# An antibody Fv and its mutants against a Parcubacteria deaminase domain protein

The starting design was an antibody Fv that sat across a helix of its target, a CMP/dCMP-type deaminase domain-containing protein from the Parcubacteria group. All structures and binding changes came from a model's prediction of each variant's interface, and none was measured.

Target sequence: MEYTNITEEDRELIDAATTVIQKNFLYGKHHVGSAVRSKSGKIYVGVHLESQNIDVCAEHVAMGMVVSNGEREFDSIVAITMWDVPKPTIILPCNTCRELINFYGPETWVILEINGGPKKCKAKDLITLA

Starting design: VH: QVQLQESGPGLVKPSETLSLTCTVSGFSITNYDLHWVRQAPGKGLEWLGVIDTDGDTDYNTPFTSRLTISVDTSKNQFSLKLSSVTAADTAVYYCARGVPSIMNHWGQGTLVTVSS VL: EIVLTQSPDFQSVTPKEKVTITCRASQSIGFNLHWYQQKPDQSPKLLIKLADELVYGIPSRFSGSGSGTDFTLTINSLEAEDAATYYCQQYFKSPATFGQGTKLEIK

Here is the predicted structure of the unmutated complex.
């Protein structure tokens, strides 16, 4: 698996995801934030929703915001957790998020934490790692 | 290359409207939060307000009745209007772009003096 | 409104020494605290974002720490070019606010 170095735009995306979960963190209900940059360059954010029976991933909310605003093409995505960590931390999308991202945009960059810092790879390549 | 540049009159008379334009290059103004910050001579930084990517504005409390921030997407510019100025509005005015809470690119600043 | 109080207001320092500047928020802002450097007659420059994240291109002698209400900017080996005014800033809650500034001068 080859990983690509992140850009300033990717660091801005990490910052957006971090900010949205810091502002909206609530123990037991909201633990993860996500940011998506559409192909137009605009950033959309989302926060995880937890309930007794289902969880809505932050990535799903952020991707839904892209579509709700009339866009269909995705450039890059990241998720940040504040659950059971000493500080906000990049997390790997769960299996359902990986499938959703790949279905809507296999060329979408997914930002990950790799030993030594953040890197990115395409959604289609992340599916095969499962 | 991301660049922001303030422009407008350097001298404004009391009771008139201060009007500035920020011209940008290297990015689309519709994709970032766009801030105005000022600094009176010898003083600290004072946030005036922001217009977000949806066109919604948030103004600092002292300025809510006098401040308008707007965008011109066709020119890739955004602007500041501050009405009913006094000598207390004399400052260097900065435009900045940001990701929600973080202002990561700033203009050079332009001095506006309010004087008779 | 969240008030940011910096300490000290002014510090005269010797090159190569360690410098510490603090910023205290009037209520918790998590990690949502940013540090800016402003040299005379220049615009502010972002140094540290989100309490402890060094901005690309900023020298490694700068670091940040803290969370909640208490934050610190550290310069581990001061250089002459670091003479400037330093501001902390938040926009965790409206309105965005800056600390009053800390001016560093070289002895």
């Amino acid at each position: 698996m080859e990983y690509t170095n992140i850009t300033e735009e990717d660091r801005e995306l990490i910052d957006a995801a971090t900010t949205v979960i810091q502002k909206n963190f609530l123990y037991g209900k909201h633990h993860v934030g996500s940011a998506v940059r559409s192909k137009s360059g605009k950033i959309y954010v989302g926060v995880h929703l937890e309930s007794q029976n289902i969880d809505v991933c932050a990535e799903h909310v952020a991707m839904g915001m892209v579509v709700s605003n009339g866009e269909r093409e995705f450039d890059s995505i990241v998720a940040i957790t504040m659950w059971d960590v000493p500080k906000p931390t990049i997390i790997l999308p769960c299996n359902t998020c990986r499938e959703l991202i790949n279905f809507y945009g296999p060329e979408t960059w997914v930002i990950l934490e790799i030993n030594g810092g953040p890197k990115k790879c395409k959604a289609k390549d992340l599916i095969t790692l499962a | 290359q991301v660049q922001l540049q303030e422009s407008g009159p350097g001298l404004v008379k009391p009771s008139e409207t201060l009007s500035l334009t920020c011209t940008v290059s290297g990015f689309s103004i519709t994709n970032y939060d766009l801030h105005w910050v000022r600094q009176a001579p010898g003083k600290g930084l004072e946030w005036l307000g922001v217009i977000d990517t949806d066109g919604d504005t948030d103004y600092n409390t002292p300025f809510t009745s006098r401040l308008t921030i707007s965008v011109d997407t066709s020119k890739n510019q955004f602007s500041l209007k501050l009405s009913s100025v006094t000598a207390a509005d004399t400052a260097v005015y900065y435009c900045a772009r940001g990701v929600p809470s973080i202002m990561n690119h700033w203009g050079q600043g332009t001095l506006v003096t309010v004087s008779s | 409104e969240i008030v940011l109080t910096q300490s000290p207001d002014f510090q005269s320092v010797t090159p190569k020494e360690k410098v510490t500047i603090t910023c205290r928020a009037s209520q918790s802002i998590g990690f949502n605290l940013h540090w800016y450097q402003q040299k005379p007659d220049q615009s502010p420059k972002l140094l540290i974002k989100l309490a402890d994240e060094l901005v690309y291109g900023i020298p490694s002698r700068f670091s940040g720490s803290g969370s909640g209400t208490d934050f610190t900017l550290t310069i581990n080996s001061l250089e002459a070019e670091d003479a400037a005014t330093y501001y902390c800033q938040q926009y965790f809650k409206s309105p965005a606010t800056f600390g009053q500034g800390t001016k560093l001068e070289i002895k």

Numbering is sequential along each chain, and binder residues are marked VH or VL.

VH covered the acidic beginning of the helix. VH Tyr32, Arg97 and Asn104 converged on target Glu12, while VH His105 hydrogen-bonded to target Glu8 and VH Val99, Pro100 and Ile102 lay along the helix face. To one side, VH Asn31, Thr53 and Asp54 met the target's Ser40 to Lys42 segment.

VL took the remainder of the helix, with CDR-L1 and CDR-L3 around target Gln22 and Lys23. Salt bridges joined VL Lys49 to target Asp15 and VL Asp52 to target Lys87. Each mutant was made from, and compared with, the best design up to that point, called the parent.

## VL G30N

With G30N in CDR-L1, the modelled interaction got stronger. The glycine had made no consistent contact, whereas the asparagine hydrogen-bonded to the backbone of target Gln22. Neighbouring VL Phe31 stopped resting against that glutamine, but the new polar attachment apparently outweighed the loss. The edit was carried forward.

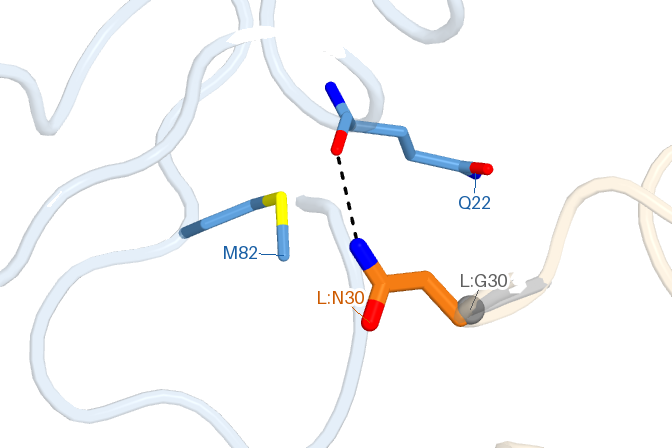
VL G30N beside target Gln22 and Met82, with the old side chain in gray, the new one in orange and target residues in blue. In every panel, a dashed line is a polar contact in that particular model; the text goes by what most predictions agree on, which may be fewer bonds.

## VH H105D

Computed binding dropped sharply with H105D in CDR-H3. The histidine had hydrogen-bonded to target Glu8, and the mutant could not be placed reliably on the target. An aspartate here would bring a negative charge up to an already acidic stretch of helix, so repulsion was the likely cause. The parent kept its histidine.

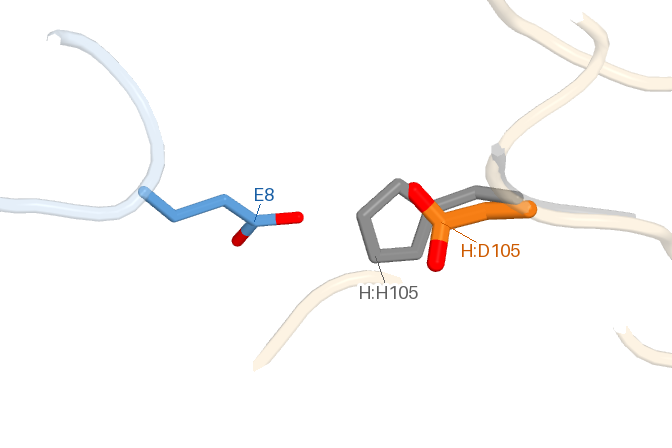
VH H105D laid onto the parent's pose, with target Glu8.

## VL N32L

The CDR-L1 edit N32L raised computed binding. The asparagine had made a backbone hydrogen bond with target Gln22, while the leucine nestled against target Thr19, Gln22 and Lys23. Although all three are polar, their methyl and methylene groups offer a nonpolar surface, and covering it probably explained the gain.

VL Phe31 also regained its contact with the target glutamine, while VL Tyr56 eased away from target Arg11. This mutant became the parent, now carrying VL G30N and N32L.

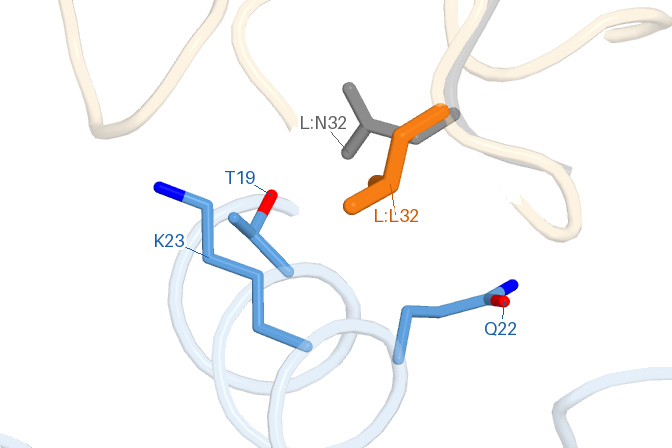
VL N32L with target Thr19, Gln22 and Lys23.

## VH N31L

N31L in CDR-H1 left the modelled interaction much weaker. In the parent, the asparagine hydrogen-bonded to the backbone of target Ser40 and Lys42 and lay against target Gly41 and Lys42. The leucine found no lasting partner.

Other contacts went too: VH Tyr32 and Thr53 lost their packing against target Glu12 and Lys42, respectively, and VH Pro100 lost a backbone hydrogen bond to target Thr19. A leucine side chain cannot satisfy exposed peptide groups, and removing the amide seemed to loosen the surrounding VH loops. The edit was dropped.

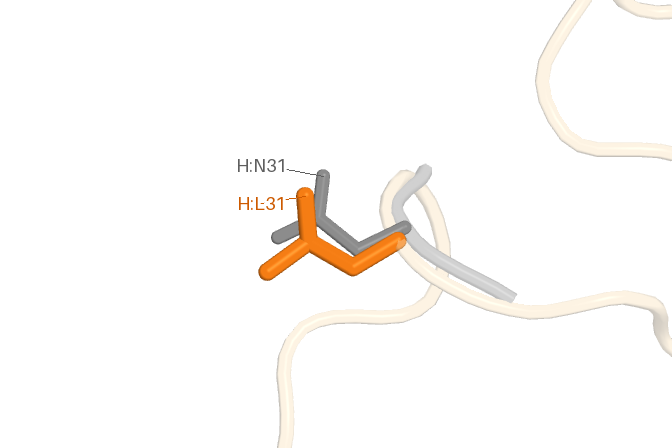
VH N31L with the parent laid onto the mutant's pose, where no target residue is near enough to be drawn.

## VH N31L and VL N30L

Pairing VH N31L with VL N30L sent computed binding far below the parent's. Both asparagines had hydrogen-bonded to target backbone, the VH one at Ser40 and Lys42 and the VL one at Gln22. With two leucines, no dependable arrangement of the complex emerged. Since VH N31L had been very costly alone, the share due to VL N30L could not be judged. Neither edit was kept.

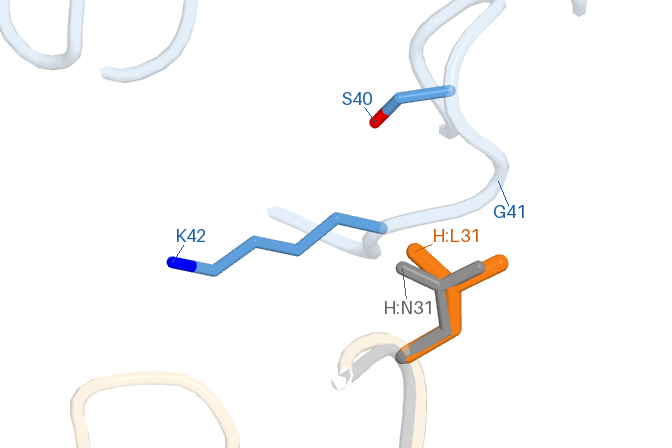
VH N31L from the double mutant, superposed on the parent's pose, with target Ser40, Gly41 and Lys42.

## VL L32W

The modelled interaction weakened greatly with L32W. Leucine had fitted against target Thr19, Gln22 and Lys23, but the tryptophan mutant's placement was too uncertain to assign contacts. Given that leucine had outperformed asparagine, the simplest reading was that this site welcomed a nonpolar side chain but lacked room for an indole. Leucine stayed.

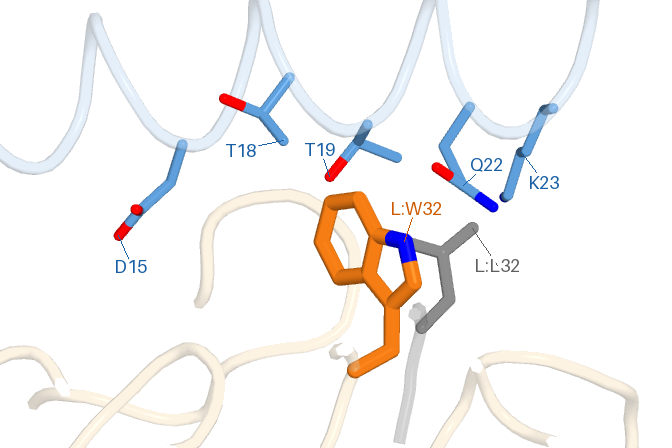
VL L32W with target Asp15, Thr18, Thr19, Gln22 and Lys23.

## VL F92Y

F92Y in CDR-L3 left computed binding essentially unchanged. Either ring leaned on target Lys23, and the added hydroxyl picked up no hydrogen bond to the target. The two aromatics appeared interchangeable here, and the parent was retained.

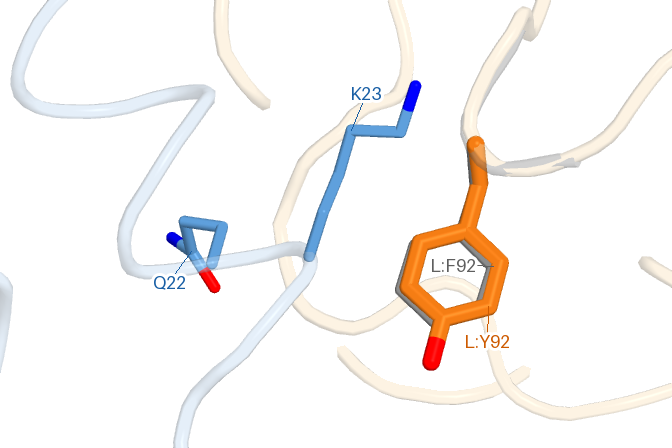
VL F92Y with target Gln22 and Lys23.

## VL Y91W

The modelled interaction held steady with Y91W, also in CDR-L3. Tyrosine and tryptophan both hydrogen-bonded to target Lys23 through their backbone, which may be why the side chain mattered so little. VH Ser101 gained a hydrogen bond to target Thr19 and VL Tyr56 settled back onto target Arg11, without any net benefit. The edit was not taken forward.

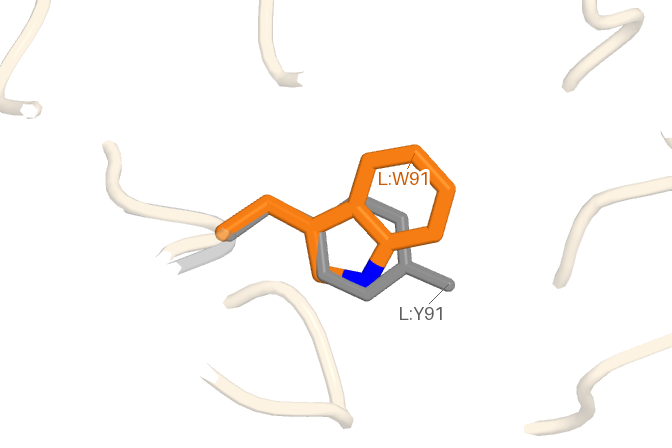
VL Y91W, with no target residue close enough to be shown.

## VH N104F

Computed binding went down with N104F in CDR-H3. The asparagine's hydrogen bond to target Glu12 gave way to a phenyl ring lying against the same glutamate. VH Val99 lost its own contact with that residue and VH His105 lost its bond to target Glu8, although VL Asn30 added packing against target Gln22. A bulky nonpolar ring probably crowded this polar cluster while offering the carboxylate no good partner. The asparagine was kept.

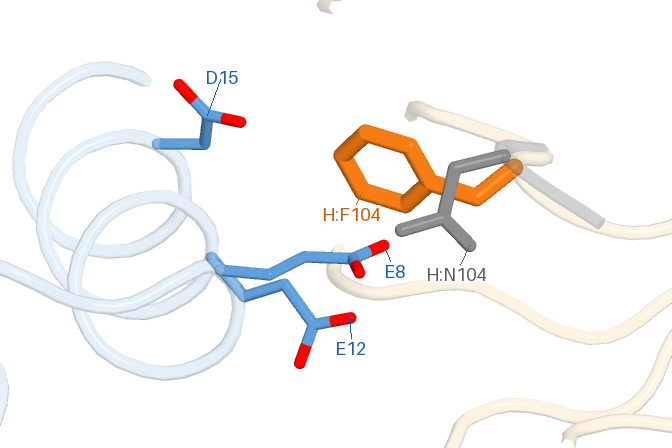
VH N104F with target Glu8, Glu12 and Asp15.

## VH I102R

I102R in CDR-H3 made the modelled interaction far weaker. The isoleucine had rested against target Asp15, so a salt bridge might have seemed within reach, yet the mutant gave no trustworthy bound structure. The contacts did not settle why. Arginine may have been too long for the space, or too near VL Lys49, which already paired with that aspartate. The parent stood.

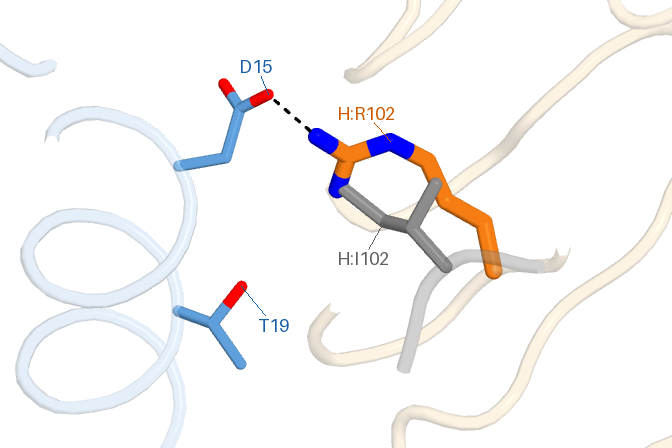
VH I102R with target Asp15 and Thr19.

## VL F31Q and VL Y91S

Together, F31Q and Y91S pushed computed binding up. VL Phe31 had made a backbone hydrogen bond with target Gln22 and lain against both that residue and target Pro88. The new glutamine gave up the packing and hydrogen-bonded to target Gln22. VL Ser91 only grazed target Lys23, without the backbone bond the tyrosine had made.

VL Phe92 also came off that lysine, and VH Pro100 lost its backbone bond to target Thr19. An amide may have suited this polar edge better than a phenyl ring, but so many losses made the gain hard to explain from contacts, and neither edit was tested alone. Both passed into the new parent.

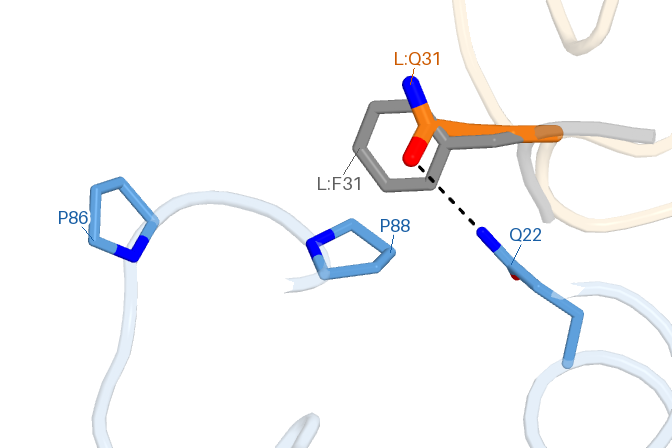
VL F31Q with target Gln22, Pro86 and Pro88.

## VL Y56N

A steep fall in computed binding followed Y56N in CDR-L2. The tyrosine had only brushed target Arg11 in the parent, yet the mutant could not be positioned with any certainty. So slight a contact did not account for so large an effect. The tyrosine was retained.

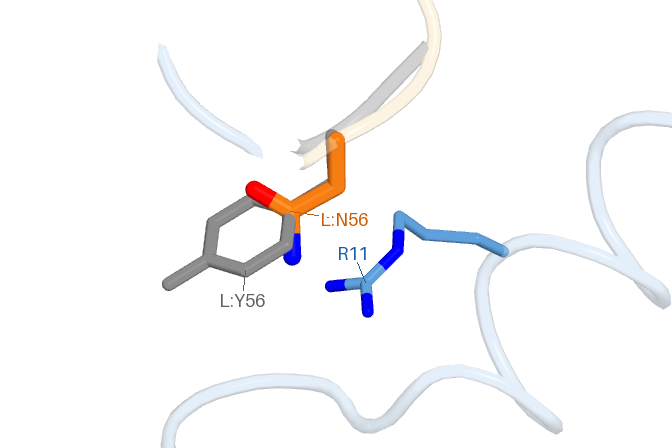
VL Y56N overlaid on the parent's pose, with target Arg11.

## VH V99K and VL Q31I

The modelled interaction became much weaker when VH V99K was combined with VL Q31I. The valine had sat against target Glu12 and the glutamine had hydrogen-bonded to target Gln22, but the mutant's contacts could not be read reliably. Lysine might have been cramped near VH Arg97, which already paired with the glutamate, and an isoleucine side chain cannot form hydrogen bonds. Either edit or both could have been responsible, and both were discarded.

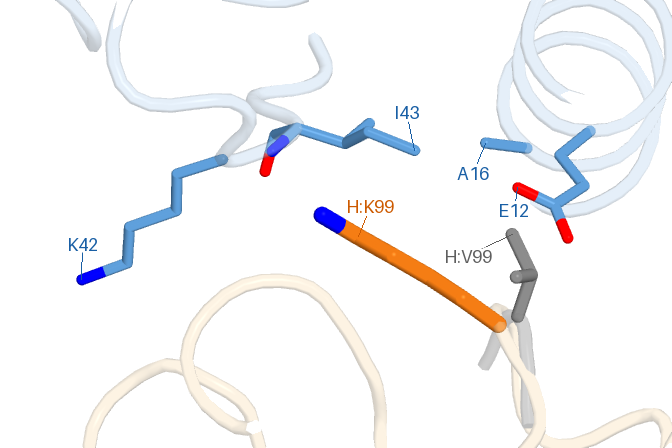
VH V99K laid onto the parent's pose, with target Glu12, Ala16, Lys42 and Ile43.

## VH P100G and VH N104S

Computed binding stayed about level with P100G and N104S in CDR-H3. The proline had lain against target Thr19 and the asparagine had hydrogen-bonded to target Glu12, and neither replacement kept a stable contact. VH Ile102 also left target Asp15, and VH His105 lost its bond to target Glu8.

In exchange, VH Val99 reached target Ala16, VL Gln31 added a backbone hydrogen bond with target Gln22, and VL Phe92 returned to target Lys23. These gains may have offset the losses. The result also suggested that VH N104F and H105D had suffered more from added bulk or charge than from a missing hydrogen bond. The parent was unchanged.

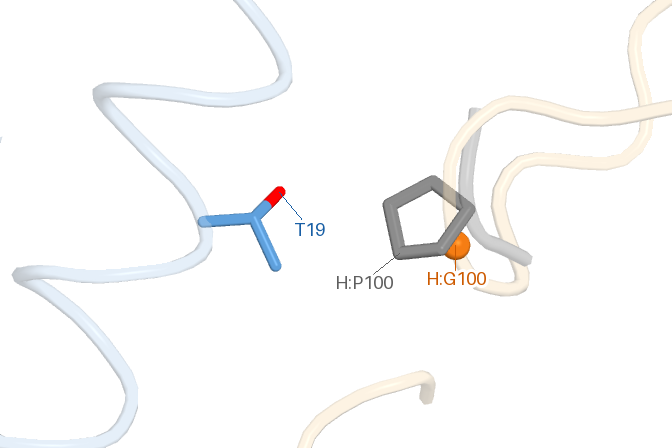
VH P100G with target Thr19.

## The design with VL G30N, F31Q, N32L and Y91S

The best design overall combined these four VL edits with the starting VH. Its computed binding was far stronger than that of the starting design, and its interface was predicted with confidence.

Final design: VH: QVQLQESGPGLVKPSETLSLTCTVSGFSITNYDLHWVRQAPGKGLEWLGVIDTDGDTDYNTPFTSRLTISVDTSKNQFSLKLSSVTAADTAVYYCARGVPSIMNHWGQGTLVTVSS VL: EIVLTQSPDFQSVTPKEKVTITCRASQSINQLLHWYQQKPDQSPKLLIKLADELVYGIPSRFSGSGSGTDFTLTINSLEAEDAATYYCQQSFKSPATFGQGTKLEIK

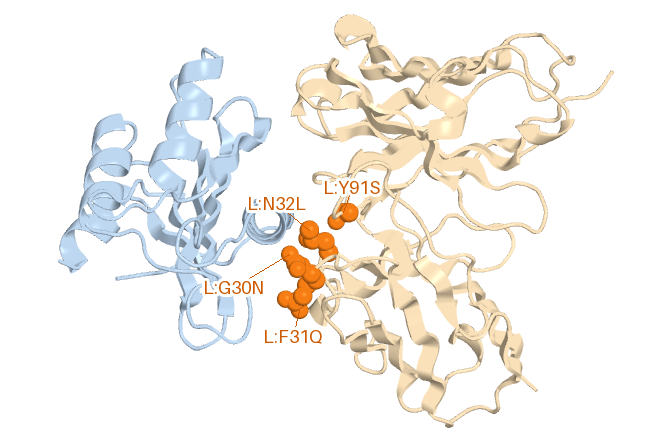
The whole final complex, with the target in pale blue, the binder in pale orange and side chains that differ from the start as orange spheres.

## What this target wanted from a binder

Around target Gln22, the predictions favored hydrogen-bonding amides beside a medium-sized nonpolar side chain: VL Asn30 for the target backbone, VL Gln31 for the glutamine itself and VL Leu32 for the helix surface. The evidence for VL Gln31 came only in combination with VL Ser91. Swapping one aromatic for another at VL positions 91 and 92 made little difference.

At the acidic end of the helix, the favored design offered hydrogen-bond donors and positive charge: VH Tyr32, Arg97 and Asn104 at target Glu12, VH His105 at target Glu8, and VL Lys49 at target Asp15. Aliphatic VH Val99 and Ile102 filled in beside them. On the flanks, VH Asn31 held the backbone near target Ser40, while VH Asp54 and VL Asp52, never varied, paired with target Lys42 and Lys87. Tyrosine was strongly preferred to asparagine at VL position 56, for unclear reasons.

The predictions argued against an acid facing target Glu8, leucine in place of VH Asn31, and large rings at VL position 32 or VH position 104. Nor did they reward extra positive charge in CDR-H3 merely because a target carboxylate lay nearby.